Scientist: The target is a VOC domain-containing protein from Alphaproteobacteria.

Target sequence: MSRFFGPPTQHGVVVPSLEAAIAYWTEVVGAGPFFMIGQPPHTSFHIGDTPADEPKMRIAMGNWGDMQIELIEPQGDGPATWHQFLRKRGGGLHHTSVWTEDYDAMINAARQRGLAVEVAGLLANGVRYTYFQSPSPCDPLVEVSELLPDVAAIYAFIREAAIDWDGSDPVRQFG

Starting minibinder: MKDLARIVGDSPEIRKELLELLQKMSKKEANREVWDLYQANKGNPAAVRMIFQVFLAYLESKRR

Co-folded model of the target and the binder:
Amino acid sequence: MSRFFGPPTQHGVVVPSLEAAIAYWTEVVGAGPFFMIGQPPHTSFHIGDTPADEPKMRIAMGNWGDMQIELIEPQGDGPATWHQFLRKRGGGLHHTSVWTEDYDAMINAARQRGLAVEVAGLLANGVRYTYFQSPSPCDPLVEVSELLPDVAAIYAFIREAAIDWDGSDPVRQFG
Amino acid sequence: MKDLARIVGDSPEIRKELLELLQKMSKKEANREVWDLYQANKGNPAAVRMIFQVFLAYLESKRR
């Protein structure tokens, strides 16, 4: 685990086709099942310190053991990090995430260490998240996401669905 | 289990009944049951929250 962020909980992968990515992860890696997520709308969203329109994307989540794999297909040509990553690189490993019950303390400590915010959001369900800038294109962003009880329950359910999974019903739909 | 497909909200009584049902199941069976309950109740946010919170409590009980 990180001395600053604790254990990693999620790898986020930006992809040009969500369906193709799910097929790779379920059929080649053998991870899953994957759940299409109905993400709540944003209450606020910022790129750096500037308010911006909420990003549009399709998201699927599935577990590879203890690691959640978040597959993100950006929609449209928006200005946010996921859309830029797809346009500039065609996709790939975008971020690694940590989930925290002490969001303010972790954000404040990261800022005191000099990390700059790439994007930050507040979801309608109360979840806060921040992505910190990385120093080079080779480095994934670090996302800090608030682990509310309802979110923890969903993530535990997704993780449990992956234990001894036999490959059946590989794509499931929330919402 | 028929009556749980019509969960109208969160209550201590419904939580207890669901937890007792899941306790009779393996983790794999309980995961499938929770998914089926979600599908039957996905238009009711309070029921959905309760279903997954009870599943988390079930998982914690299996660790002890």

Colleague: All structures and binding effects here are predicted by computation, not measured.

Scientist: What does K42R/Q53F do to the binder?

Colleague: Predicted binding is reduced, so the starting design remains our reference. In helix 4, Q53 hydrogen-bonds to target D150, whereas phenylalanine only rests against target P149, D150 and A153. Losing that polar partner may matter, but loop residue 42, which grazes the target in both forms, changes too.

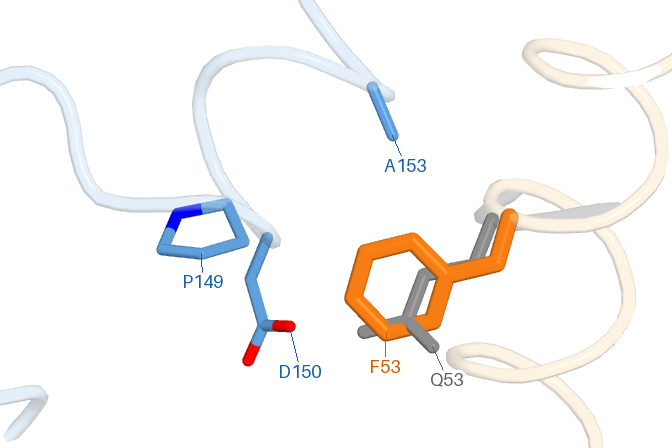
Q53F beside target P149, D150 and A153, with the old side chain gray, the new one orange and target residues blue. Here and below, any dashes link polar atoms that lie close in one sampled model; the discussion ignores those that don't recur across predictions.

Scientist: And I14A?

Colleague: Predicted affinity is higher, and this mutant becomes the reference. Neither side chain at this helix 2 position makes lasting contact with the target, so the contacts don't explain the gain.

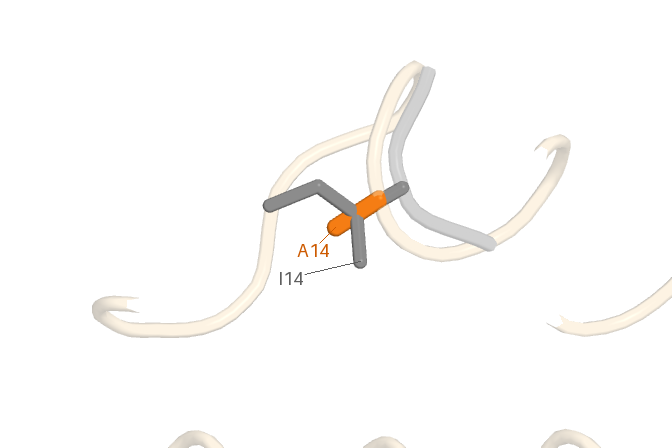
I14A, with no target residue close enough to draw.

Scientist: What about R6K?

Colleague: Predicted binding is essentially unchanged, and the reference keeps R6. The swap preserves a positive charge in helix 1, where neither residue steadily touches the target.

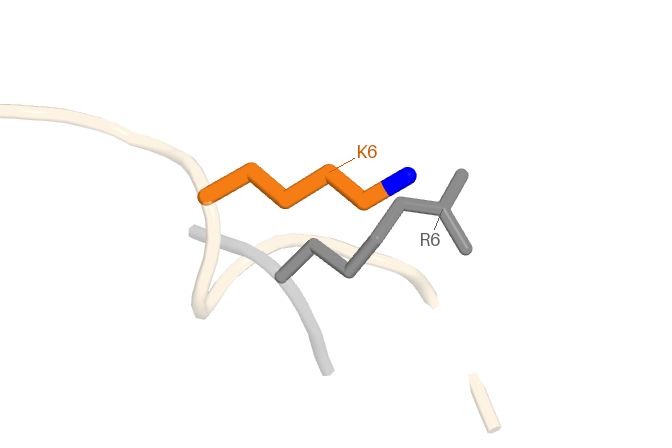
R6K, with no target residue within drawing range.

Scientist: How does V34F/W35D fare?

Colleague: It gives a large predicted loss. In helix 3, V34 leans on target F157, while W35 lies against target F35, F157, R172, Q173 and F174. The mutant has no reliable bound arrangement. Small, charged aspartate probably suits that aromatic surface poorly, though added bulk at 34 could also contribute.

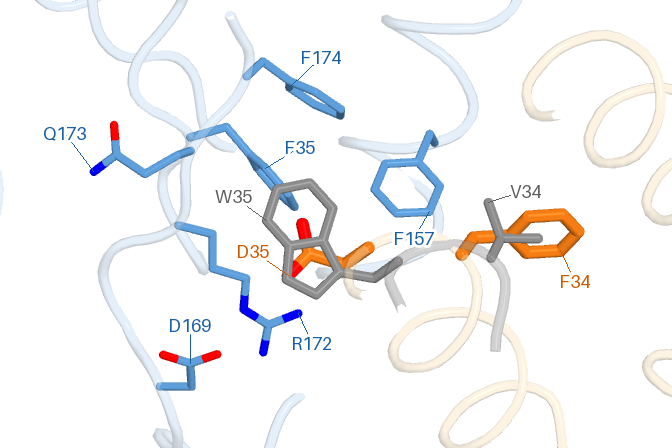
V34F/W35D with target F35, F157, R172 and F174.

Scientist: What happens with Y38I?

Colleague: The modelled interface deteriorates sharply. Y38, in helix 3, contacts target F174 and hydrogen-bonds to the backbone of target G175. With isoleucine, the binder's placement becomes uncertain. This single mutation shows the tyrosine matters, presumably for its ring, its hydroxyl or both.

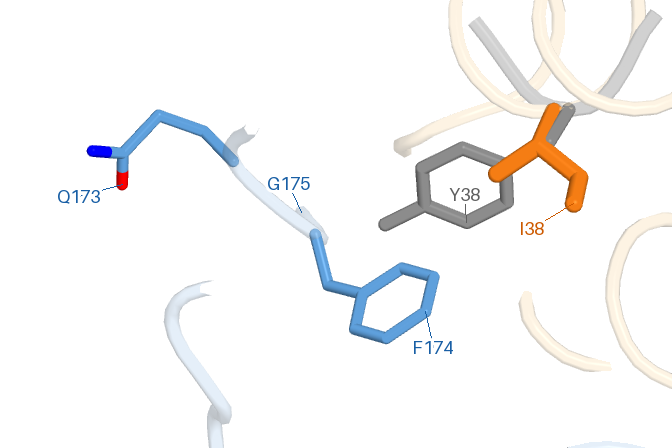
Y38I beside target Q173, F174 and G175.

Scientist: And K24S/V34A?

Colleague: That pair is predicted to diminish binding. Alanine still reaches target F157, but probably covers its ring less fully than valine. Position 24, in helix 2, has no persistent target contact either way, although its effect can't be separated out.

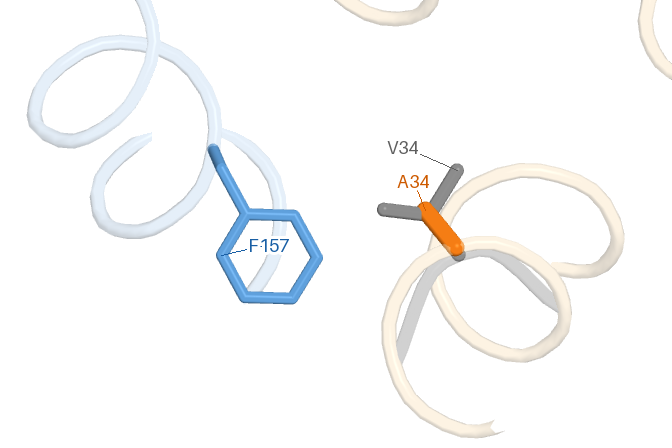
V34A next to target F157.

Scientist: What does K27R/W35Q do?

Colleague: Predicted affinity is much lower. In the reference, helix 3's K27 lies against target E160 and W35 covers the aromatic patch; the mutant cannot be placed with confidence. Arginine preserves the charge at 27, so I suspect the loss of tryptophan's broad ring.

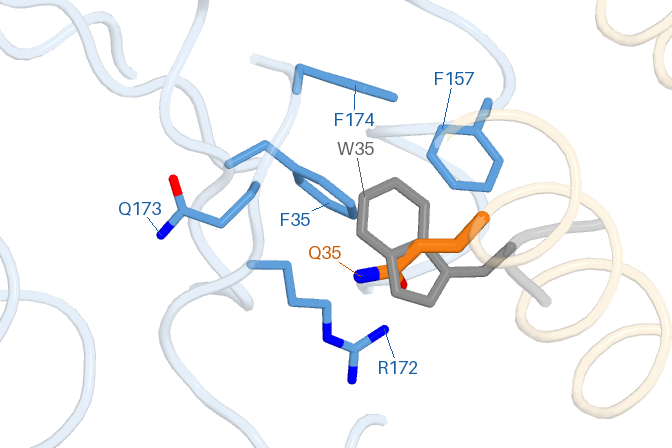
W35Q with target F35, F157, R172, Q173 and F174.

Scientist: How about W35R alone?

Colleague: Predicted binding is greatly reduced, and no dependable complex emerges. This isolates position 35. Arginine is long and has a flat tip, but it is charged. Together with the aspartate and glutamine mutants, it suggests that the target's phenylalanines need a large, mostly nonpolar partner.

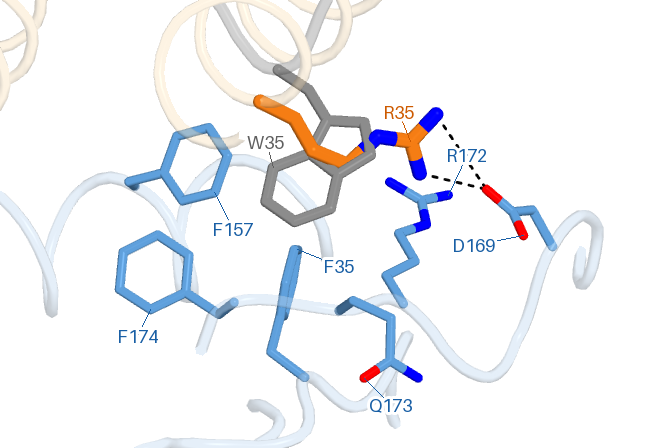
W35R with target F35, F157, R172 and F174.

Scientist: What comes of L56I/L59T?

Colleague: A large predicted loss. These helix 4 leucines touch target A153 and E160, respectively, and without them the binding geometry is unclear. Both replacements branch close to the backbone, which may disturb the helix or its fit, but neither can be blamed individually.

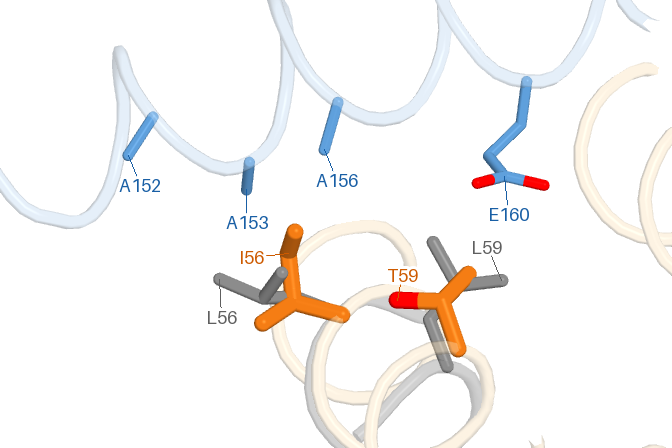
L56I/L59T near target A152, A153, A156 and E160.

Scientist: And L19F/L56K?

Colleague: The modelled interface improves, and both mutations join I14A in the reference. Where L56 touches target A153, K56 extends across target A152, A153 and A156. Its hydrocarbon stem may cover those small alanines while its charge stays in water. Position 19, in helix 2, makes no steady target contact, but could contribute indirectly.

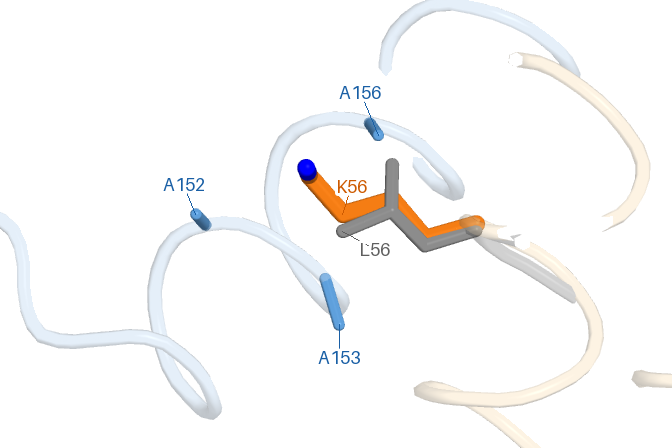
L56K beside target A152, A153 and A156.

Scientist: What about K27H/F52E?

Colleague: Predicted affinity is far lower. F52, in helix 4, nestles among target A153, I154, F157 and F174, and the mutant has no trustworthy placement. Burying glutamate among those nonpolar groups is probably costly, though replacing K27 beside target E160 may add to the loss.

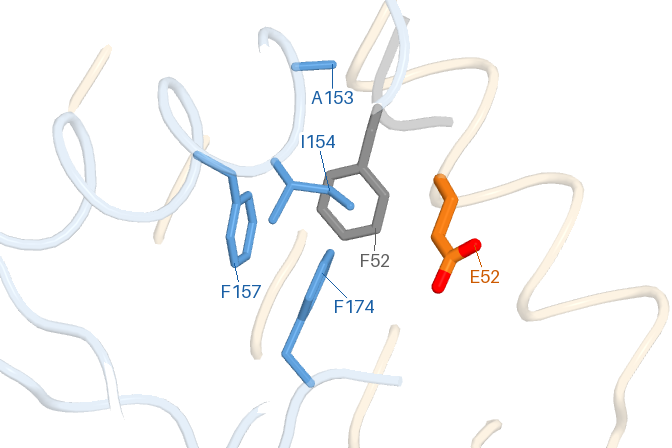
F52E among target A153, I154, F157 and F174.

Scientist: How does R49Y/F52R compare with the reference?

Colleague: It is predicted to diminish binding severely, leaving the complex ill-defined. Helix 4's R49 forms a salt bridge with target D150 in the reference, which tyrosine cannot do. Arginine at 52 also brings charge to the hydrophobic site. Either change could be responsible.

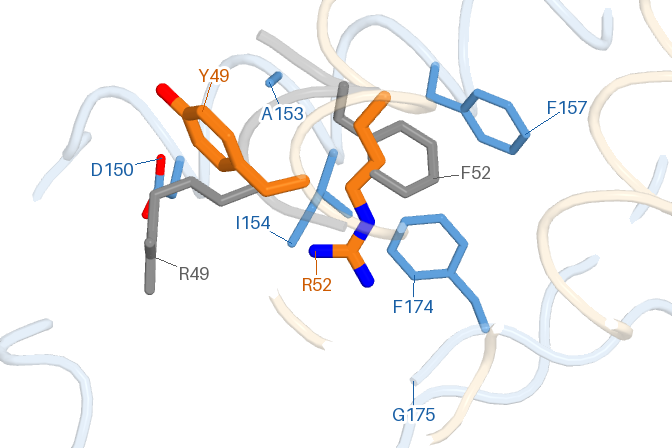
R49Y/F52R with target D150, I154, F157 and F174.

Scientist: And Q39K/K56Y?

Colleague: Predicted binding is reduced. Tyrosine meets the same target alanines as lysine, so reaching them apparently isn't the whole story. In helix 3, Q39 brushes target Q173, while K39 makes no lasting contact. These small differences don't clearly explain the loss.

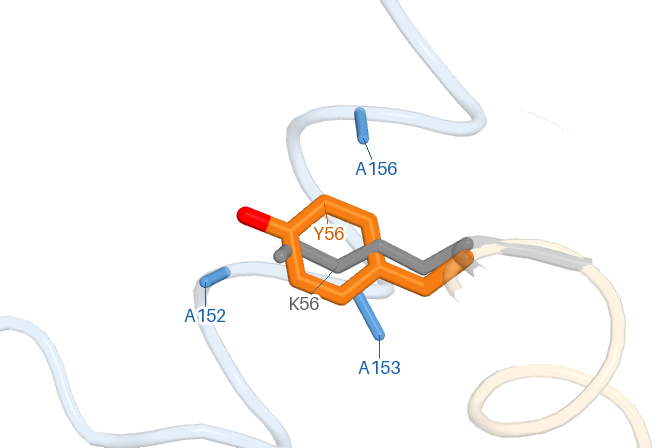
K56Y beside target A152, A153 and A156.

Scientist: What if the pair is Q39K/F52I?

Colleague: The modelled interface deteriorates greatly, with no convincing bound arrangement. Isoleucine is hydrophobic, so the site around target F157 and F174 may also need phenylalanine's size and flat shape. That remains an inference, because Q39K comes along too.

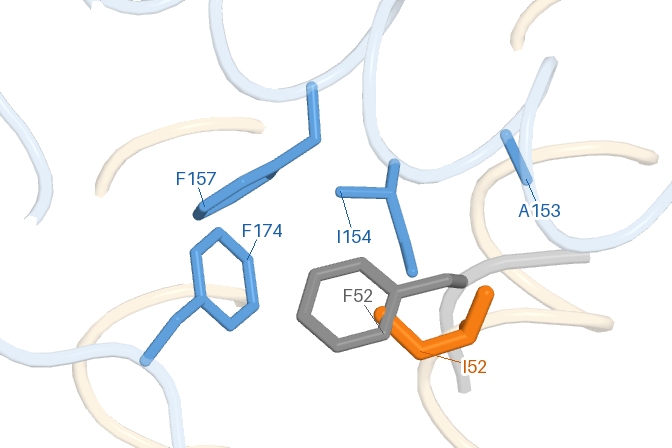
F52I among target A153, I154, F157 and F174.

Scientist: What does K42H/L59S give?

Colleague: A large predicted loss. Serine keeps contact with target E160 and even adds a hydrogen bond, but binder K27 stops resting on that glutamate. Loop residue 42 also loses its faint touch on target G175. A new hydrogen bond may not repay the packing lost around it.

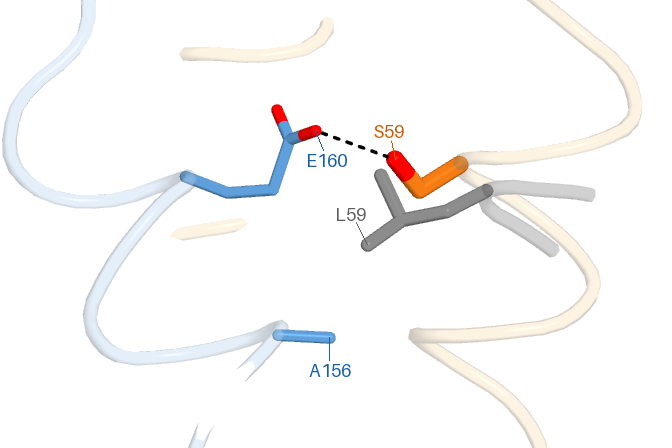
L59S near target A156 and E160.

Scientist: And Q53H/L59M?

Colleague: Predicted binding is strongly reduced. H53 retains the hydrogen bond to target D150 and adds contacts with target P149 and A153, while M59 still meets target E160. Binder K27 again loses its packing against E160, which may contribute, but the contacts don't account well for so large a drop.

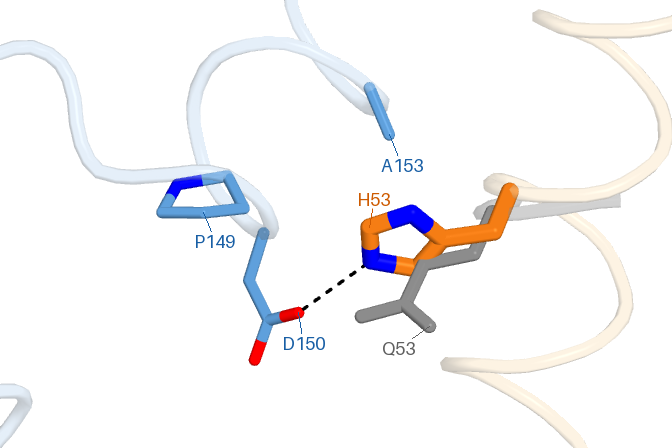
Q53H beside target P149, D150 and A153.

Scientist: What happens with A47V/F55Y?

Colleague: Predicted binding is improved, and both helix 4 mutations enter the reference. Y55 lies against target F157 and E160, as F55 does; its hydroxyl may suit this boundary between aromatic and charged surface. Position 47 has no regular target contact before or after. Packing of binder K27 on target E160 and binder K56 on target A156 is lost, so the source of the gain is unclear.

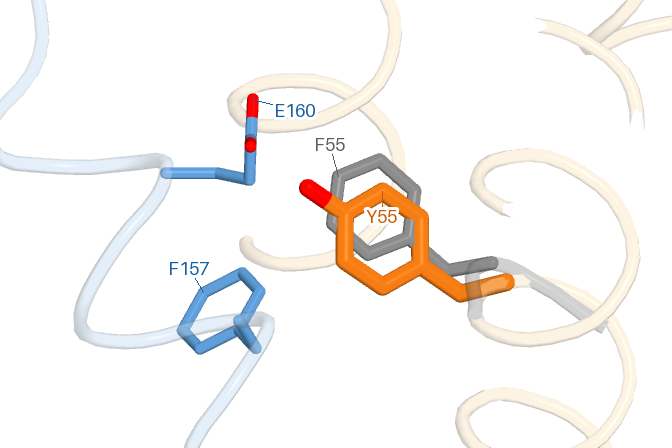
F55Y next to target F157 and E160.

Scientist: How about K27I/Q53N?

Colleague: Predicted affinity is lower. In this reference, K27 forms a salt bridge with target E160, which isoleucine merely skims. The shorter N53 keeps the hydrogen bond to target D150, and binder L59 gains contact with target A156. The missing charge pair is a plausible cause, though it isn't isolated.

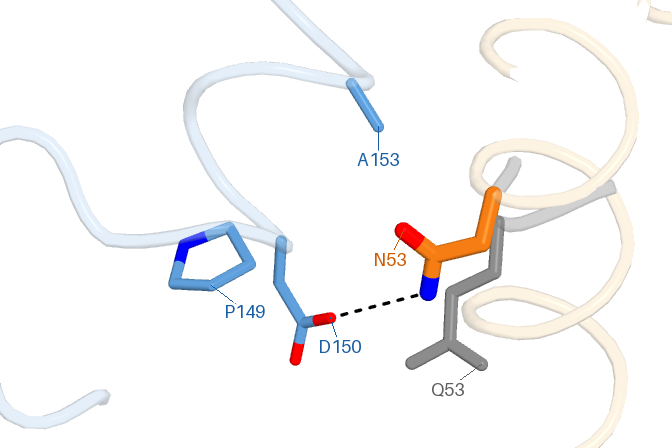
Q53N beside target P149, D150 and A153.

Scientist: Which design is best overall?

Colleague: The one carrying I14A/L19F/A47V/F55Y/L56K, with a confidently modelled interface and a large predicted gain over the start.

Final sequence: MKDLARIVGDSPEARKELFELLQKMSKKEANREVWDLYQANKGNPAVVRMIFQVYKAYLESKRR

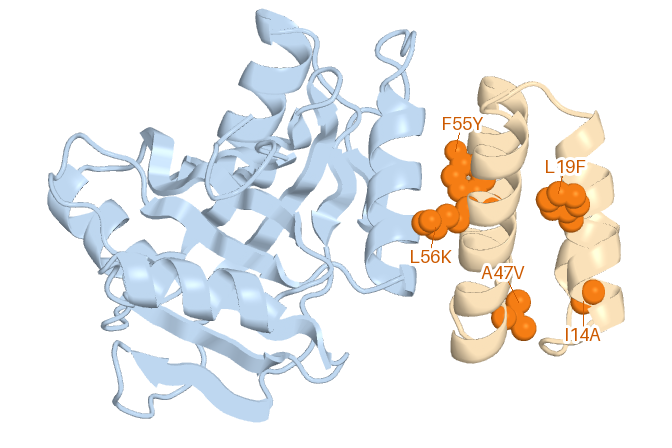
The final complex, with the target pale blue, the binder pale orange and side chains that differ from the start as orange spheres.

Scientist: So what does this target want from a binder?

Colleague: The predictions favor an aromatic core on helices 3 and 4. Binder W35 and F52 both meet target F157 and F174, and binder Y38 touches F174 while hydrogen-bonding to the target backbone. Binder V34 and N31 also cover F157, with N31 adding a backbone hydrogen bond.

Around that core, they favor polar partners for the target's acids: binder K27 for E160, and binder R49 and Q53 for D150. The best design also has tyrosine at 55, lysine at 56 across the target's alanines, and leucine at 59, although the evidence for these rim positions comes from paired mutations.

They argue against charged or small polar residues at 35, nonaromatic replacements at 38 or 52, and, less certainly, replacing L59. Extra contacts alone don't ensure a predicted gain, and positions away from the interface, such as 14, can still provide one.